A glutamate on a helix stands out in a binding site crowded with arginines and lysines. The site belongs to an ATP-cone domain-containing protein from Nitrososphaerota, and the binder is a 72-residue miniprotein. Every structure and every change in binding described here is computed, not measured.

Target: MAGKGRIVQRRKIVVDKKALVLARQAARRQPRITFYSPLSSLVLNYLKNVTPRFSISDEVSRIVESELARRYPELVSAARRSLRLS

Starting binder: DNLEIFVFLEDSDDRITVITVEIPVSSDDGSYRVDYEGNDLRIRARRSGGSYEVDVRASGSGYDVDYEVRVN

Predicted complex (target, then binder):
Amino acid sequence: MAGKGRIVQRRKIVVDKKALVLARQAARRQPRITFYSPLSSLVLNYLKNVTPRFSISDEVSRIVESELARRYPELVSAARRSLRLS
Amino acid sequence: DNLEIFVFLEDSDDRITVITVEIPVSSDDGSYRVDYEGNDLRIRARRSGGSYEVDVRASGSGYDVDYEVRVN
């Protein structure tokens, strides 16, 4: 439903700056994230077996970062800014 | 096409407020106002050559203002 006149959509979150800094420090100290998922492992290993030059790590990173940006666009934007500023 | 603008309002406390504004972009200038906690954010956007010029200002006090633009 298109609005009358110009459409300006607004979303808002508040980010705790100290929590963001702590998260940045943790990410720099240990950028590896691990998880338990037999289904994910099965699918990713299948793709690796049938796809030349397939990188499981690259694919997982792409999927997770894409979904984080979809679910938390403001936080992801703030995180990117934080990584640039430091 | 729309411009997605992430406005960062950083106060002296430990908070960063991130406001997302989506602006339809025509070939001409646009001027938009967004109210945030009694403060006006003024966003001007125009097409310049093959790119976009965006200016974001807050008409309140107590904030450092920064922004990032994404074209969708």

The binder's second strand pairs with a target strand, while its first and sixth strands face the helix bearing that glutamate, Glu74. Each step modifies the current lead, initially the starting binder.

## Step 1: Position 68

What does Glu68Asp do to a binder residue that forms a salt bridge with target Arg84? Predicted binding is essentially unchanged, and the lead stays. The shorter aspartate only grazes target Ser77 and Arg84, so this bridge seems to contribute little.

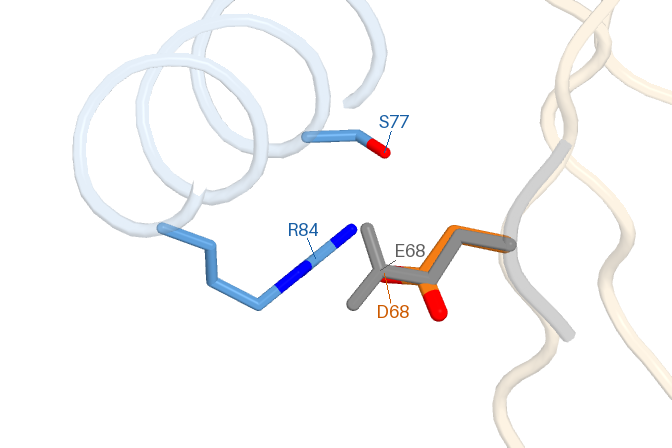
Glu68Asp beside target Ser77 and Arg84, with the old side chain gray, the new one orange and target residues blue. Dashes in these pictures mark polar contacts in a single prediction; the text counts only contacts that most of the models share.

## Step 2: Positions 15, 20 and 32

How do Arg15Leu, Thr20Ser and Tyr32Trp fare together? Arg15 rests on target Val14, Thr20 bonds to target Arg11 and Glu74, and Tyr32 lies against target Arg6. The calculation strongly disfavors the trio, which is dropped. No reliable pose emerges, so the cause cannot be traced.

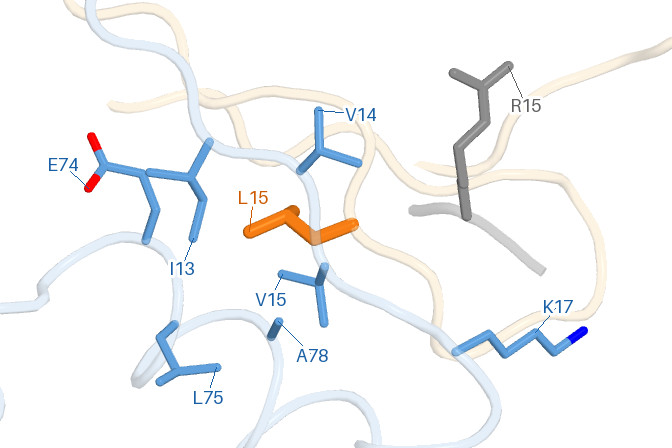
Arg15Leu, overlaid on the earlier pose, near target Ile13, Val14 and Val15.

## Step 3: Position 21

What follows from Val21Phe, where the valine only brushes target Val8 and Gln9? The variant is predicted to bind better and becomes the current lead. Phe21 packs against target Ile7 and Gln9, probably covering surface that valine cannot reach. Nearby, the binder gains a backbone hydrogen bond to target Arg10 and loses one to Gln9.

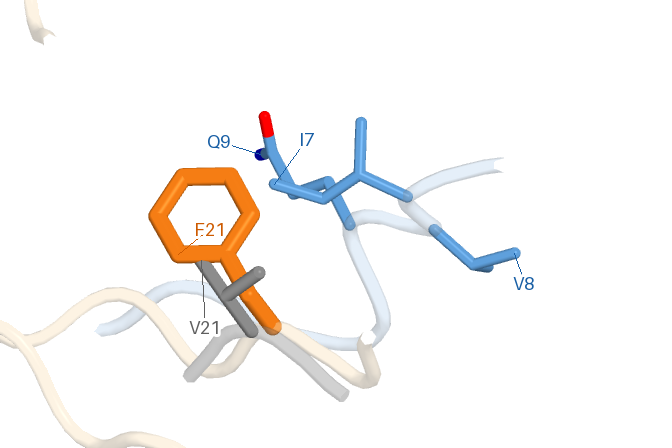
Val21Phe beside target Ile7, Val8 and Gln9.

## Step 4: Position 20

Thr20 pairs with the backbone of target Arg10 and Arg11 and hydrogen-bonds to Glu74; what does Thr20Arg change? Predicted binding is improved, giving a new lead. Arg20 keeps the backbone bonds, reaches target Pro73 and forms a salt bridge with Glu74. These gains apparently outweigh having the positive charge of target Arg10 close by.

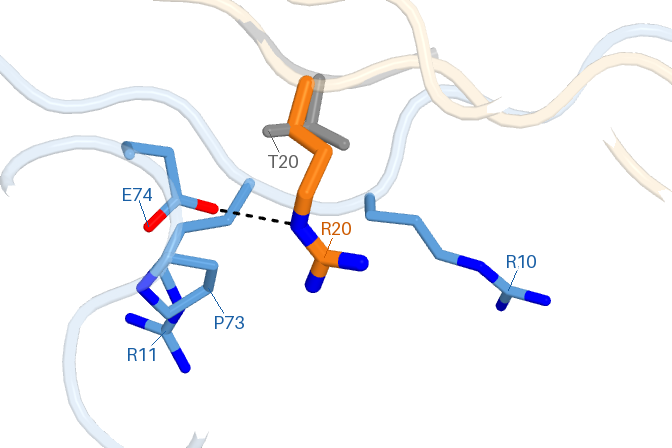
Thr20Arg among target Arg10, Arg11, Pro73 and Glu74.

## Step 5: Position 18

How does Val18Gln fare, given that the valine shares backbone bonding with target Ile13 and packs on it and Glu74? This is expected to be a much weaker binder and is discarded. The model finds no convincing pose. Valine suits strands and enclosed spaces, whereas a longer, polar glutamine may lack room or hydrogen-bond partners here.

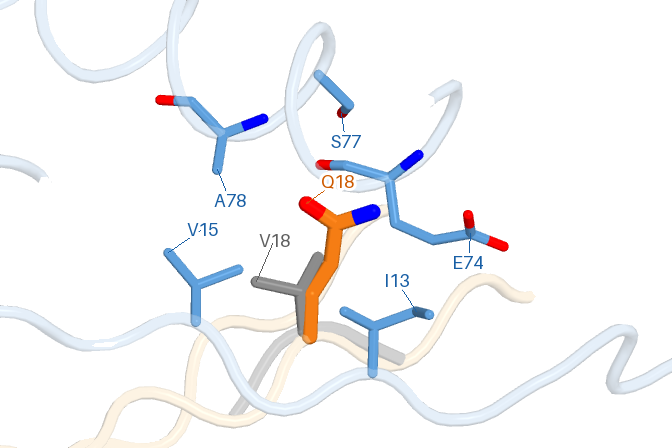
Val18Gln near target Ile13, Val15 and Glu74.

## Step 6: Positions 10, 16 and 20

What comes of Glu10His, Ile16His and Arg20Ser? Glu10 forms salt bridges with target Lys17 and Arg81, Ile16 pairs with target Val15 and leans on Lys17, and Arg20 bridges to target Glu74. Predicted binding is sharply reduced, so the lead stands. No dependable pose remains. Removing both charged residues is a plausible cause, though histidine at 16 could contribute.

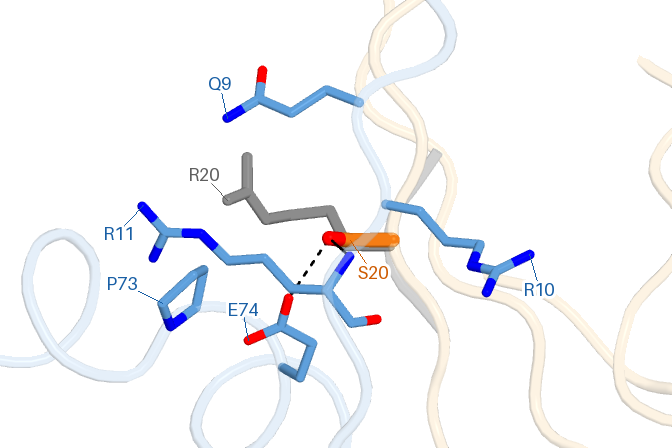
Arg20Ser near target Arg10, Pro73 and Glu74.

## Step 7: Positions 10, 15 and 32

And Glu10Asp with Arg15Leu and Tyr32Ile? The outgoing residues touch, respectively, target Lys17 and Arg81, Val14, and Gly5 and Ile7. The set is predicted to be very harmful and is not kept. With no trustworthy pose, contacts offer no explanation. As in step 2, positions 15 and 32 change together, so their effects cannot be separated.

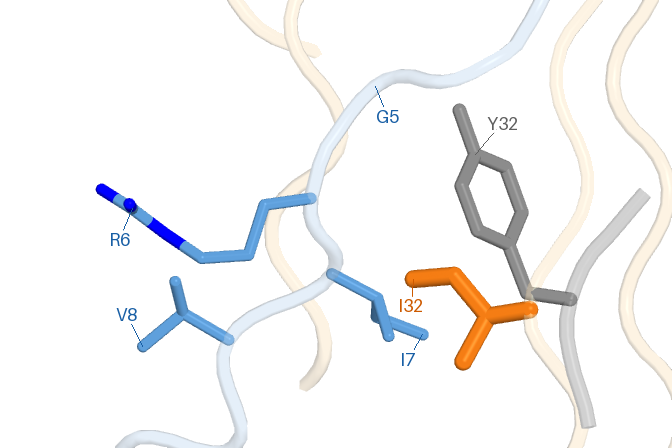
Tyr32Ile, overlaid on the earlier pose, beside target Gly5 through Val8.

## Step 8: Positions 16, 22 and 68

What is the effect of Ile16Met, Glu22Arg and Glu68Asp? Ile16 contacts target Val15 and Lys17, Glu22 pairs with target Val8 and forms a salt bridge with Arg10, and Glu68 now hydrogen-bonds to target Ser77. The variant is predicted to bind worse and is set aside. Met16 preserves its contacts and Asp68 bridges to target Arg84. Arg22, however, loses Arg10 and shifts its backbone bond to target Gln9, making the charge reversal the likeliest cause.

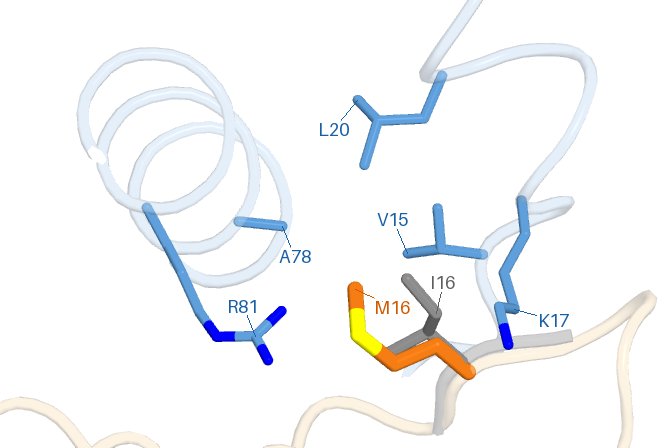
Ile16Met near target Val15, Lys17 and Leu20.

## Step 9: Positions 16, 17 and 43

How does the binder respond to Ile16Trp, Thr17Asp and Ile43Met? Ile16 sits against target Val15 and Lys17, Thr17 packs on target Lys12, and Ile43 skims target Ile7. The calculation heavily disfavors this combination, leaving the lead in place. No pose is credible. Tryptophan's bulk or aspartate's poor fit to strands could disturb the pairing, but neither is tested alone.

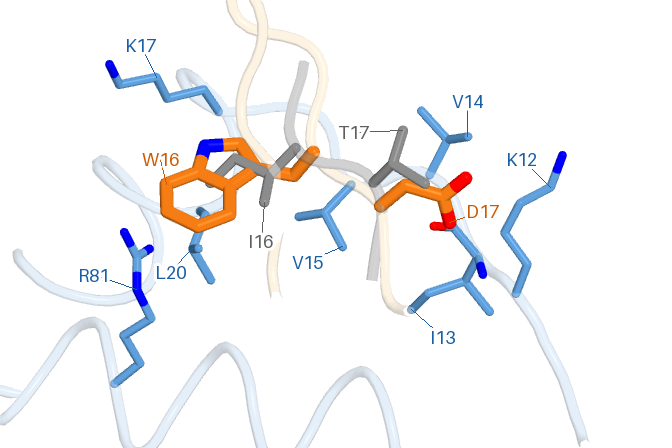
Ile16Trp and Thr17Asp, overlaid on the earlier pose, along target Lys12 to Val15 and Lys17.

## Step 10: Positions 8, 27 and 32

Where do Phe8Tyr, Ser27Ala and Tyr32Thr take the design? Phe8 lies on target Ser77, Ala78 and Arg81, Ser27 has no lasting contact, and Tyr32 covers target Gly5 and Ile7. The result is expected to be a stronger binder and takes over as lead. Tyr8 retains the packing and adds hydrogen bonds to Ser77's side chain and backbone. Ala27 brushes target residues 3 to 5, while Thr32 and binder Ile43 pack on Ile7. The new hydroxyl at 8 is an attractive explanation, though the credit is shared.

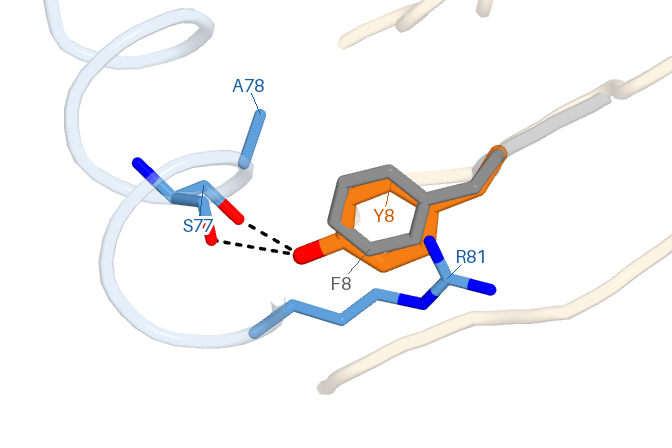
Phe8Tyr against target Ser77, Ala78 and Arg81.

## Step 11: Positions 22, 27 and 68

What happens with Glu22Arg, Ala27Gly and Glu68Val? The glutamates bridge to target Arg10 and Arg84 respectively, and Ala27 lightly touches the target's opening loop. Predicted binding is greatly reduced, and the variant is dropped. Both bridges vanish, Gly27 loses contact and the pose shifts, costing binder Arg20 its bridge to target Glu74. Removing two acids from beside target arginines probably spoils the charge match.

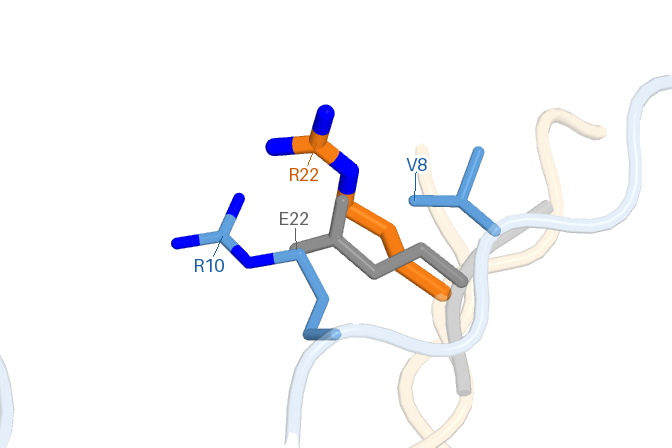
Glu22Arg beside target Val8 and Arg10.

## Step 12: Positions 14, 29, 34 and 68

How do Asp14Gly, Asp29Glu, Val34Pro and Glu68Asp combine? Asp14 and Asp29 make backbone bonds to target Lys17 and Gly5 respectively, Val34 grazes target Gln9, and Glu68 bridges to target Arg84. The calculation favors the set, and it becomes the current lead. All those contacts persist, and Glu29 adds packing on target Lys4. Binder Val18 and Tyr36 gain packing on target Ile13 and Lys12, while binder Glu10 loses its bridge to Arg81. These modest shifts single out no one replacement.

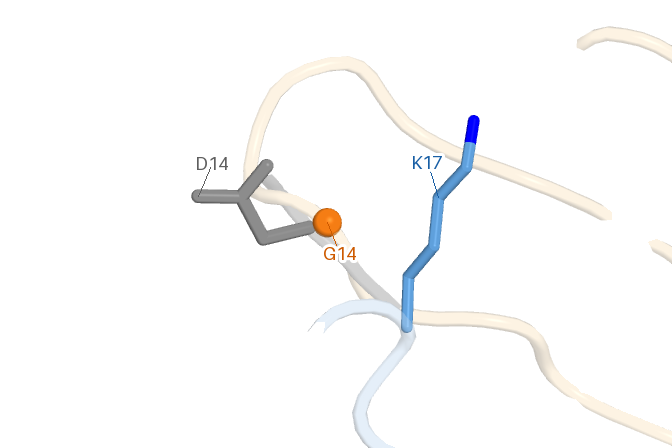
Asp14Gly beside target Lys17.

## Step 13: Positions 10, 23, 27 and 32

What about Glu10Asp, Ile23Leu, Ala27Asp and Thr32Val? Glu10 bridges to target Lys17, Ile23 packs on target Gly5 and Ile7, Ala27 skims target Gly3 and Gly5, and Thr32 rests on Ile7. Together they are predicted to be harmless but no real help, so the lead is retained. Asp10 keeps the bridge, Leu23 and Val32 still meet Ile7, and Asp27 remains peripheral. The main contacts survive, which probably explains the tie.

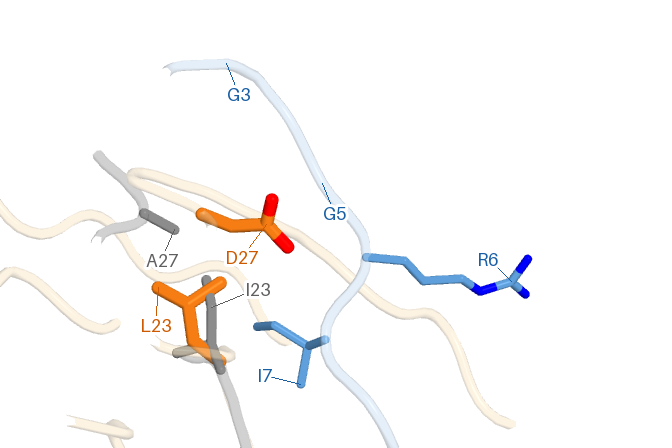
Ala27Asp and Ile23Leu near target Gly3, Gly5, Arg6 and Ile7.

## Step 14: Positions 15, 20 and 23

What results from Arg15Leu, Arg20Asp and Ile23Leu? Arg15 packs on target Val14, Arg20 spans target Arg10, Pro73 and Glu74, and Ile23 meets target Gly5 and Ile7. This is expected to be a weaker binder and is not adopted. Leu15 touches target Val14 and Asp16, and Leu23 keeps Ile7. Asp20 gains a bridge to Arg10 but loses Pro73 and sets a negative charge beside Glu74. That exchange looks unfavorable, although Leu15 may also matter.

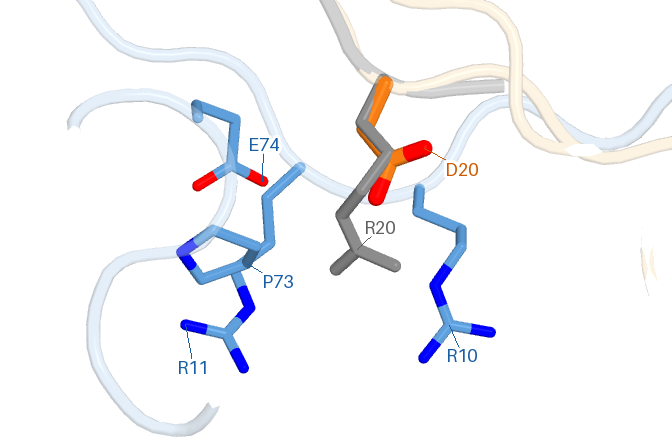
Arg20Asp among target Arg10, Arg11, Pro73 and Glu74.

## Step 15: Positions 6, 10 and 70

How do Phe6Ser, Glu10Asp and Arg70Trp perform? Phe6 covers target Pro73, Glu74 and Ser77, Glu10 bridges to target Lys17, and Arg70 sits near the like-charged target Arg80. The variant is predicted to bind far worse and is discarded. Ser6 offers only a hydrogen bond to Ser77, Asp10 holds its bridge, and Trp70 finds no steady partner. Binder Arg20 also loses its bridge to Glu74. Taking the ring off the helix is the probable main cost.

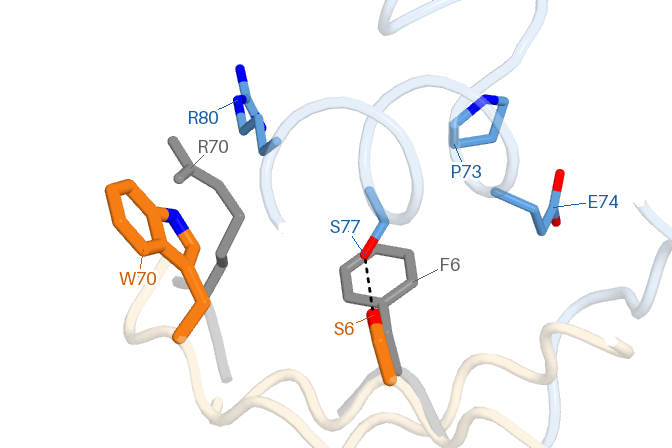
Phe6Ser and Arg70Trp near target Pro73, Glu74, Ser77 and Arg80.

## Step 16: Positions 21, 22, 68 and 70

What do Phe21Lys, Glu22Asp, Asp68Ser and Arg70Glu bring? Phe21 packs on target Ile7 and Gln9, Glu22 and Asp68 bridge to target Arg10 and Arg84, and Arg70 neighbors target Arg80. Predicted binding is severely reduced, so the lead holds. The complex has no reliable pose. Lysine in place of the ring on Ile7 is a reasonable suspect, but the four replacements cannot be disentangled.

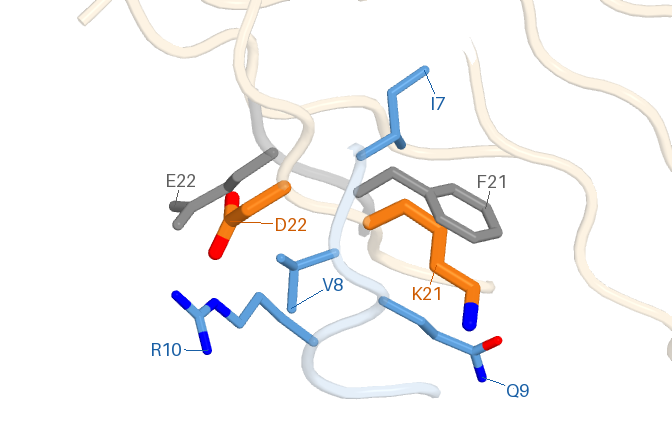
Glu22Asp and Phe21Lys, overlaid on the earlier pose, beside target Ile7 through Arg10.

## Step 17: Position 22

What does Glu22Tyr do alone, where the glutamate pairs with target Val8 and bridges to Arg10? It is predicted to be very harmful and is not carried forward. Tyr22 keeps the backbone bond and packs on both residues, but the salt bridge is gone. Packing apparently cannot substitute for that charge pair, in keeping with both Glu22Arg variants.

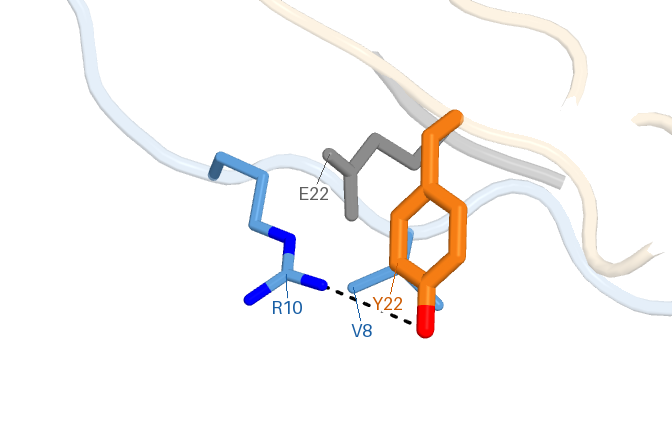
Glu22Tyr beside target Val8 and Arg10.

## Step 18: Position 14

Gly14 makes a backbone hydrogen bond with target Lys17; how does Gly14Ile compare? The calculation strongly disfavors it, and the lead is unchanged. Ile14 has no stable target contact, and binder Glu10 stops packing on Lys17. Both glycine and aspartate support the bond, so this end of the strand may need a backbone shape that branched isoleucine resists.

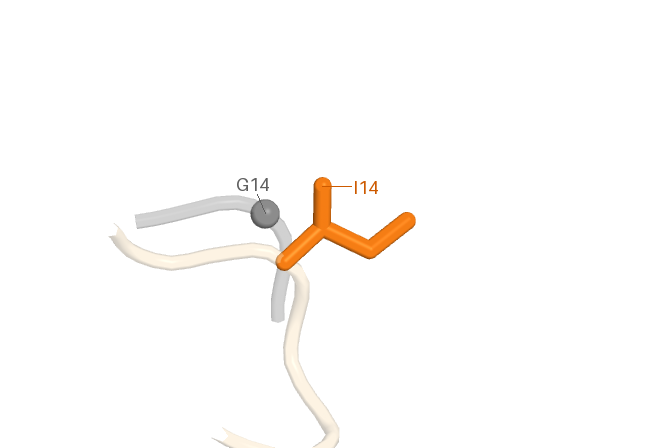
Gly14Ile, with the old binder overlaid on the new pose and no target residue close enough to draw.

## What the predictions favor

The best design comes from step 12 and carries the replacements of steps 3, 4, 10 and 12. It is predicted to bind far better than the start, with a confidently modelled interface.

Final binder: DNLEIFVYLEDSDGRITVIRFEIPVSADEGSTRPDYEGNDLRIRARRSGGSYEVDVRASGSGYDVDYDVRVN

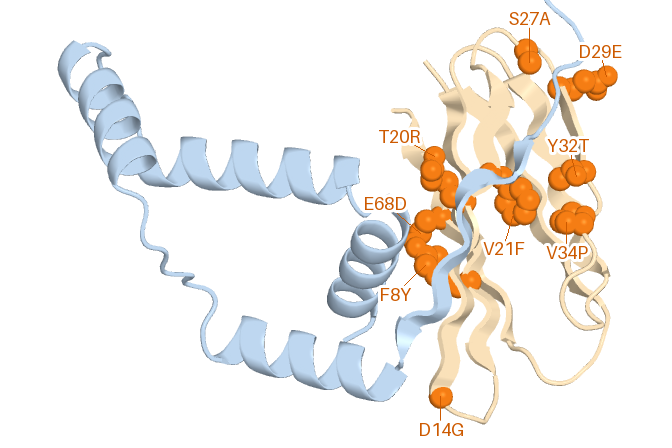
The final complex, with the target pale blue, the binder pale orange and side chains that differ from the start as orange spheres.

The predictions favor a binder strand, positions 14 to 22, paired with the target backbone from Lys17 to Val8. Single replacements support a compact nonpolar valine at 18 against target Ile13, arginine at 20 for target Glu74, phenylalanine at 21 on target Ile7, and glutamate at 22 for target Arg10. Position 14 accommodates glycine or aspartate.

Combined replacements suggest, less firmly, aromatic rings at binder positions 6 and 8 on the target helix, with tyrosine at 8 bonding to Ser77. Either acid seems to serve at 10 and 68, facing target Lys17 and Arg84.

The calculations argue against glutamine at 18, isoleucine at 14 and loss of the negative charge at 22. More tentatively, they also disfavor an acid at 20 and removal of the rings at 6 and 21.